A binder to this site on the transcriptional regulator MraZ from Actinomycetota must complement a chemically mixed surface, where nonpolar side chains lie beside arginines and accessible backbone groups across helices, loops and strands. The starting design is a 65-residue minibinder with two helices joined by a loop.

Target sequence: MFTGTFEPKLDDKGRVFLPAKIREDMGEQLVLTKGQDRCIYVYPVETFNERAQSIISAPTSSKQVRNWRRVFMASAFQEAPDRQGRISLPAELRSYAGLGRQLTVIGVGDHAEIWNSEAWEEVLTVEDDAFSDTNEEIFPGMF

Starting binder sequence: SAAELVAEFNAFMEEVDERQLAEVREEGRENDPERYRELNRRHIPFLKALHERLLAERARERAAQ

A model of the two together, with the target as the first chain:
């Protein structure tokens, strides 16, 4: 189970040190692909295989959903951390996520996500506002 | 190459999606999830094999850098 927020840096060769907390549960092989919000999703290879199976098998008439799953699958890269714990981020994925030097890595349960740090701060601000408003509206007086 | 496999994967997925939509429309079963599952099952082994080949080729090309 992946949790936590980390702020590693991207090096000149497009590599990042995977935080030890994330790396210890990823295994020897991982899969990188495009995330829905201009980020990179990082899965243990076994978890990716389960997700891919579910995505391919799901019934859907929506062309948008089918296009999304096609991109999700076609953009996948399998990587292994080096002996120092760095993973190389493919240029296609770095461009998609708009990565600069400052990165934010988050654990979100069964996978991790790699974000441009400024983009993550903007998302976090919007989501914190929505979370606070929802809690007040749904459970008045509880918080 | 990985680029050729990506193109093959995308073309296959798009062709399958278009054929499935045309077939369910002709049958009047566009709103029948089980029909989509039946059609998807026929393609899953091939899609998984093609995708595994894509991942392996990408890994090989990157290791050669």

All structures and effects described here come from computational prediction, and none is measured. Each candidate is built on and compared with the reference, meaning the best design up to that point.

Asn10Leu, in binder helix 1, brings a large loss in predicted binding. Asn10 rests against target Arg70, whereas the leucine variant cannot be placed reliably on the target, leaving no contacts to explain the loss. The starting design remains the reference.

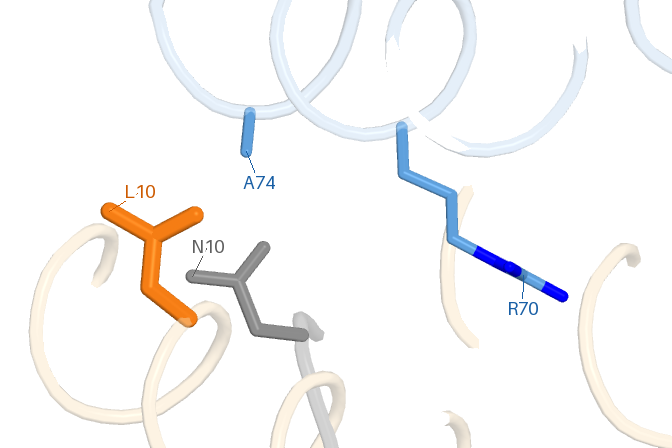
Asn10Leu near target Arg70 and Ala74, with the old side chain in gray, the new one in orange and target residues in blue. Only one of the repeated predictions is pictured each time, with dashes for its possible hydrogen bonds; some don't hold up in repeat predictions, and the text doesn't count them.

The predicted effect of Asn10Phe is about neutral. The ring keeps the contact with target Arg70 and also reaches Val71 and Ala74, but this wider coverage yields no clear advantage, and the substitution is not kept.

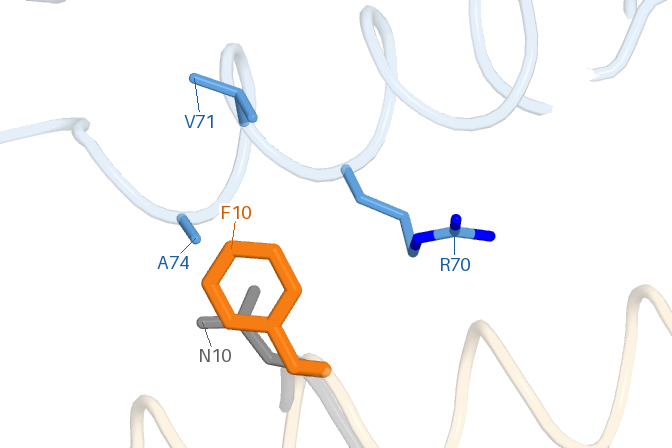
Asn10Phe with target Arg70, Val71 and Ala74.

The modeled complex suggests that Val6Leu, in helix 1, tightens binding. Valine only grazes target Ala74, while the longer leucine packs against it, probably covering the small nonpolar side chain more fully. Although binder Leu55 loses contact with target Phe77, this candidate becomes the reference.

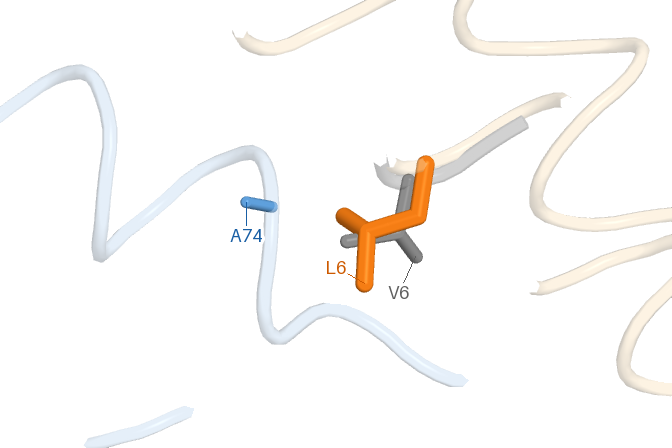
Val6Leu beside target Ala74.

Arg37Ile with Leu54Tyr, both in helix 2, gives a binder predicted to be severely impaired. In the reference, Arg37 lies against target Pro59 and Leu54 just brushes target Ala74. The variant has no dependable bound arrangement, and the loss cannot be assigned to either substitution alone. Neither is retained.

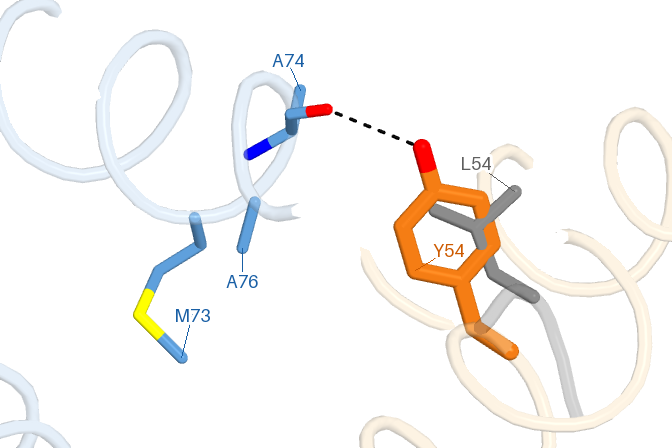
Leu54Tyr with target Met73, Ala74 and Ala76.

Leu21Phe, in helix 1, is computed to destabilize the complex greatly. Leucine fits against target Ser61 and Arg66. A larger, rigid ring may not suit that space, though the variant's placement is too uncertain to show this. Leucine stays.

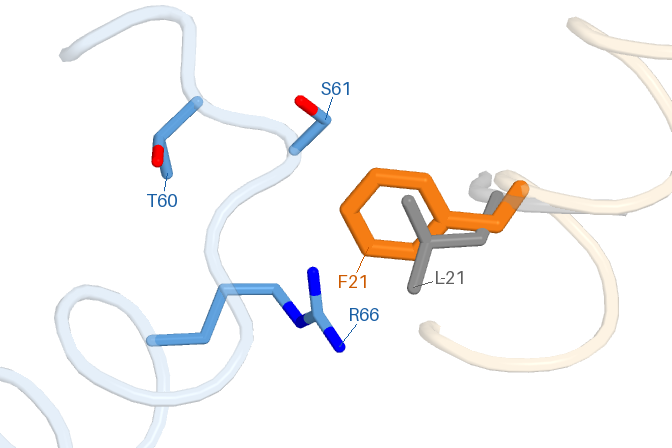
Leu21Phe, laid onto the earlier design's pose, with target Thr60, Ser61 and Arg66.

Against the reference, Lys48Met in helix 2 ranks higher for predicted binding. Lysine hydrogen-bonds to target Gln53, whereas methionine lies along Asn49, Ala52, Gln53 and Ile56 of the same target helix. A flexible, uncharged chain plausibly suits this partly nonpolar face better than a charged tip. Among other shifts, binder Asn40 gains a hydrogen bond to the target Ile56 backbone. Met48 is carried forward with Leu6.

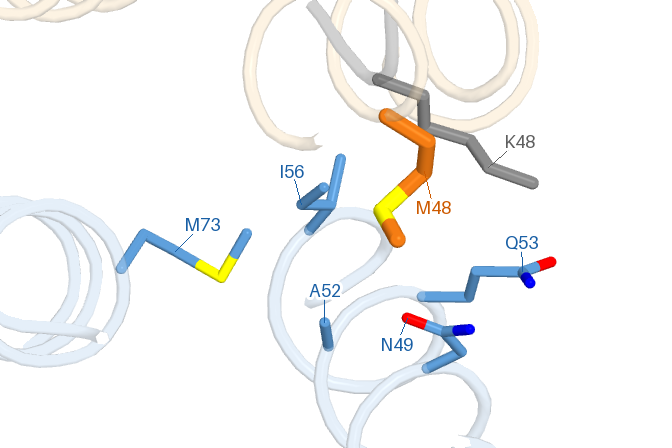
Lys48Met with target Asn49, Ala52, Gln53, Ile56 and Met73.

Arg37Ala makes little difference to predicted complex formation. Alanine still touches target Pro59, suggesting that this contact needs neither the length nor the charge of arginine. Elsewhere, binder Asp17 loses its salt bridge to target Arg69 while binder Phe9 gains contact with target Ala74. The reference is unchanged.

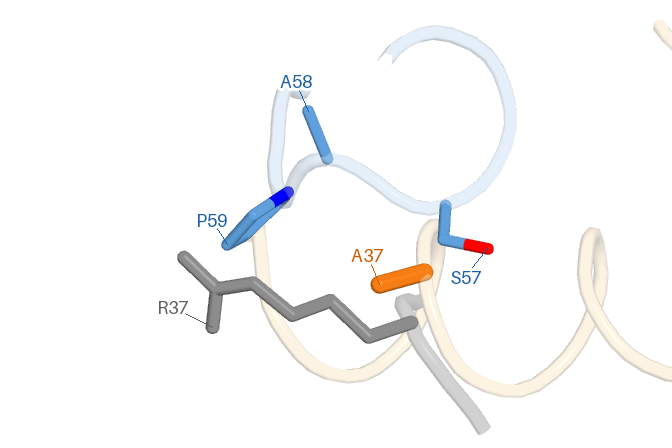
Arg37Ala with target Ser57, Ala58 and Pro59.

Ile44Val, in helix 2, is roughly neutral for computed binding. The shorter side chain gives up target Gln53 but stays against Ile56, which may be the more important partner. The reference keeps isoleucine.

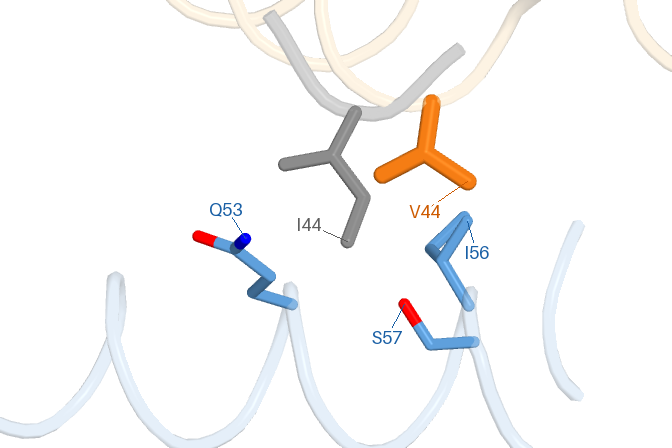
Ile44Val with target Gln53, Ile56 and Ser57.

In the modeled complex, Arg62Val loosens binding. Near the end of helix 2, the arginine lies against target Phe77 and Pro90, forms a salt bridge with Glu79 and hydrogen-bonds to both the backbone and side chain of Ser88. Valine makes no lasting contact, presumably because it lacks the reach, charge and donor groups. Arg62 stays.

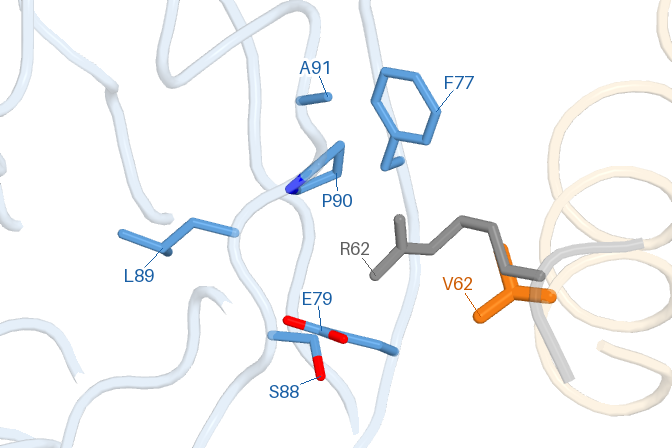
Arg62Val with target Phe77, Glu79, Ser88 and Pro90.

Arg37Leu with Ile44Ser yields a binder predicted to be impaired. Leu37 preserves the contact with target Pro59, while Ser44 trades packing against target Gln53 and Ile56 for a hydrogen bond to Gln53. Uncovering Ile56 is a plausible cause, consistent with the tolerance for valine, but the serine is not tested alone. The pair is set aside.

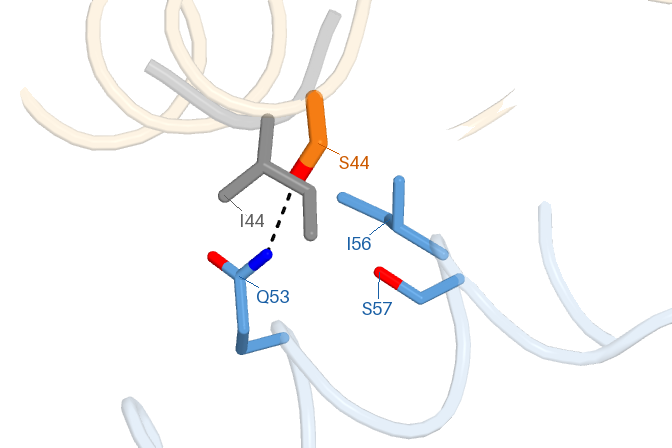
Ile44Ser with target Gln53, Ile56 and Ser57.

Met48Asp with His51Val, both in helix 2, is predicted to be strongly destabilizing. In the reference, Met48 covers the target helix from Asn49 to Ile56, and His51 meets target Phe48 and Met73 while hydrogen-bonding to the Met73 backbone. No reliable complex emerges for the variant. A carboxylate on a partly nonpolar face and the removal of histidine could each contribute, and neither change is kept.

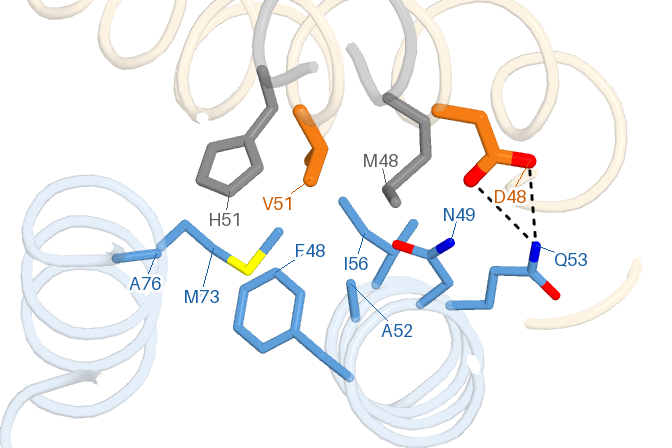
Met48Asp and His51Val with target Phe48, Asn49, Ala52, Gln53, Ile56 and Met73.

Asn40Leu, in helix 2, ranks below the reference for predicted binding. Asparagine hydrogen-bonds to the backbone of target Ile56, Ser57 and Ala58. Leucine is similar in size but retains only packing against Ser57, which points to the polar amide as the useful feature. The reference stands.

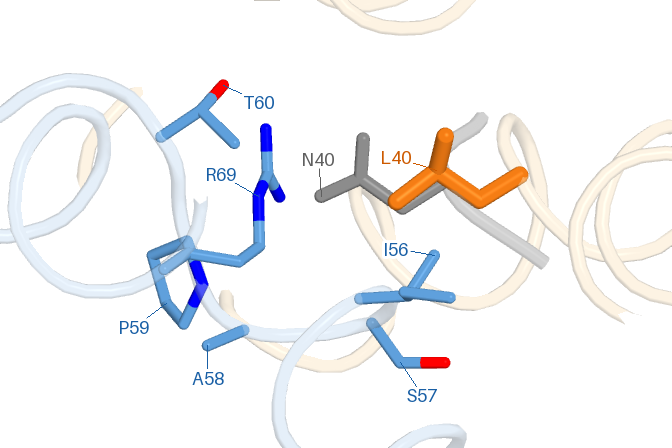
Asn40Leu with target Ile56, Ser57 and Ala58.

Asn10Leu, now made alongside Leu6 and Met48, produces a gain in predicted binding. Both the old and new side chains lie against target Arg70, so the contacts do not explain the gain or its contrast with the large loss in the starting design. Binder Leu6, one helical turn away, might support the new leucine, but its influence is not separated from that of Met48. Leu10 joins the reference.

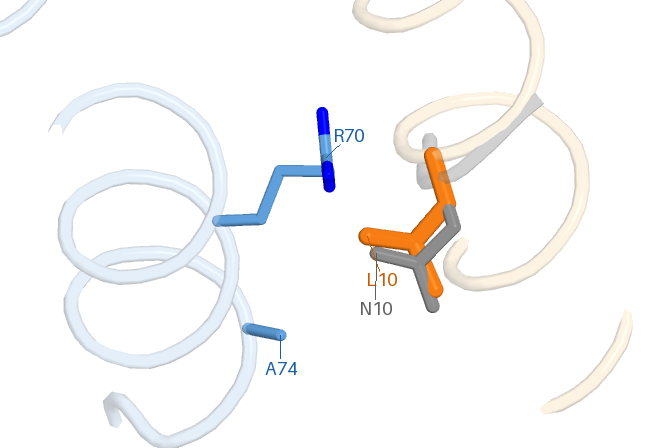
Asn10Leu with target Arg70 and Ala74.

The computed effect of Asn40Val is strongly unfavorable. Hydrogen bonds to the backbone of target Ser57 and Ala58 disappear, and valine scarcely reaches Ser57. Binder Tyr36 also loses target Thr60 and Ser61, and binder Arg37 loses target Pro59. As with leucine, the missing amide is the likely cause, perhaps compounded by valine's shorter reach. Asn40 is retained.

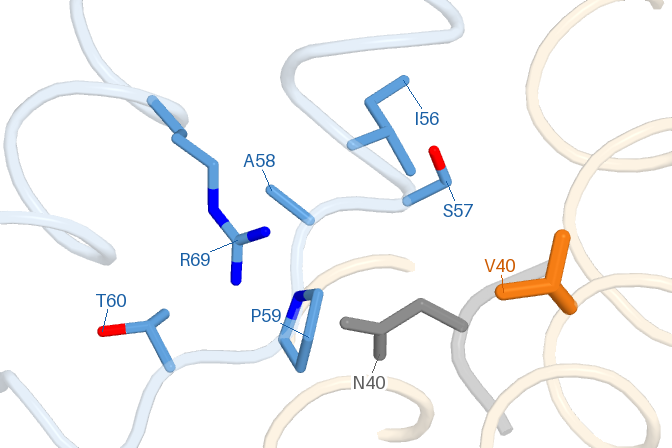
Asn40Val with target Ser57, Ala58, Pro59 and Thr60.

Modeling suggests that Glu30Pro with Phe46Ala tightens binding. In the binder loop, Glu30 has no persistent partner, whereas proline settles against target Pro59 and may also stiffen the loop. Position 46, in helix 2, makes no regular target contact with either side chain. Binder Met13, Asp17 and Gln20 gain interactions with target Met73, Arg66 and the Ile56 backbone, respectively, while binder Pro33 and Tyr36 give up some contacts with the target loop. The contributions of the two substitutions are unresolved, and both are carried forward.

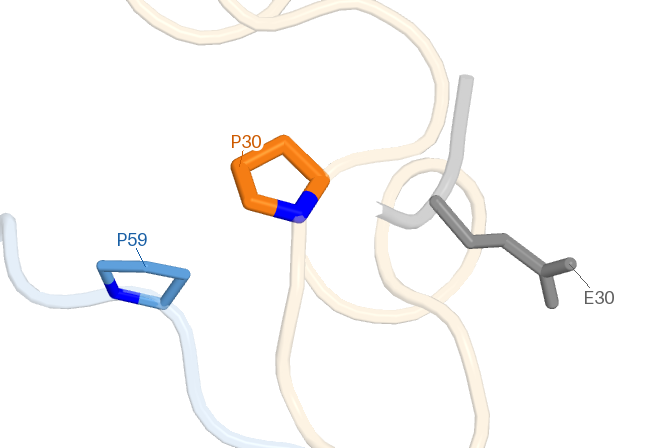
Glu30Pro beside target Pro59, with the old binder laid onto the new pose.

Compared with this reference, Asp17Glu with His51Tyr ranks lower for predicted binding. In helix 1, the longer acid forms salt bridges with target Arg69 and Arg70 instead of Arg66 and Arg69. Tyr51 reproduces the histidine's contacts with target Phe48 and Met73. Binder Leu10, Met13 and Gln20, however, lose contacts with target Arg70, Met73 and Arg69, respectively. Added bulk at either position may disturb the seating of helix 1, and the pair is not adopted.

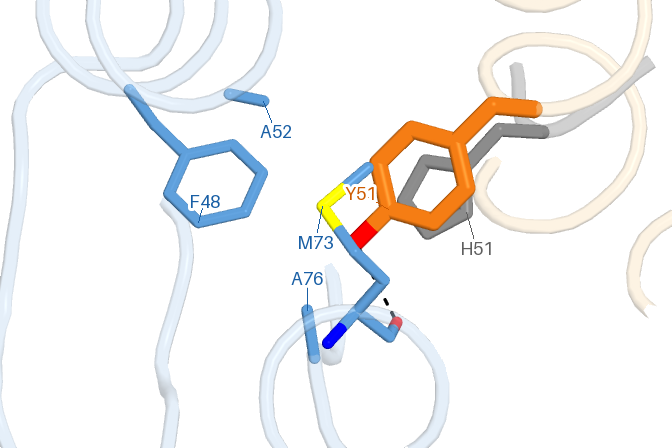
His51Tyr with target Phe48, Ala52, Met73 and Ala76.

The best design overall carries Val6Leu, Asn10Leu, Glu30Pro, Phe46Ala and Lys48Met. It ranks far above the starting design for predicted binding, and its interface is modeled with confidence.

Final binder sequence: SAAELLAEFLAFMEEVDERQLAEVREEGRPNDPERYRELNRRHIPALMALHERLLAERARERAAQ

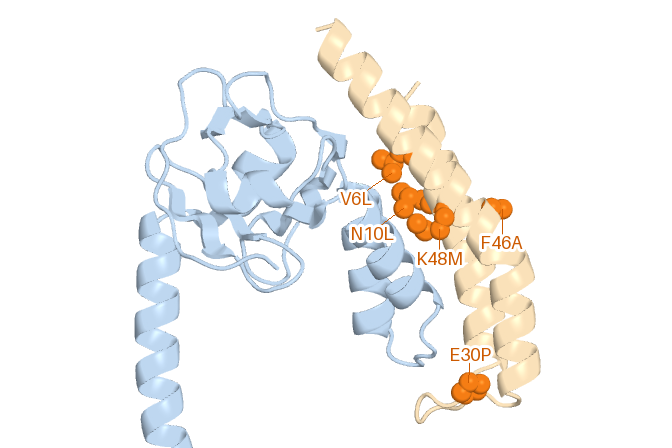
The final complex, with the target in pale blue, the binder in pale orange and side chains that differ from the start as orange spheres.

For this target, the predictions favor nonpolar packing along both binder helices, supported by specific polar contacts. On helix 1, they favor leucine at position 6 against target Ala74 and at position 21 against target Ser61 and Arg66. Leucine at position 10, against target Arg70, helps in the design that already has Leu6 and Met48. On helix 2, methionine at position 48 and isoleucine or valine at position 44 cover target Ile56, while position 37 tolerates alanine. A loop proline at position 30, facing target Pro59, is favored in combination with Ala46.

The best-supported polar residues are binder Asn40, whose amide meets the target backbone around Ser57, and binder Arg62, which engages target Glu79 and Ser88. The predictions also favor keeping binder Asp17 beside the target arginines and binder His51 beside target Phe48 and Met73, although that evidence comes only from paired substitutions. They disfavor aliphatic replacements at positions 40 and 62 and phenylalanine at position 21, along with the tested pairs that place serine at 44, aspartate at 48 or tyrosine at 54.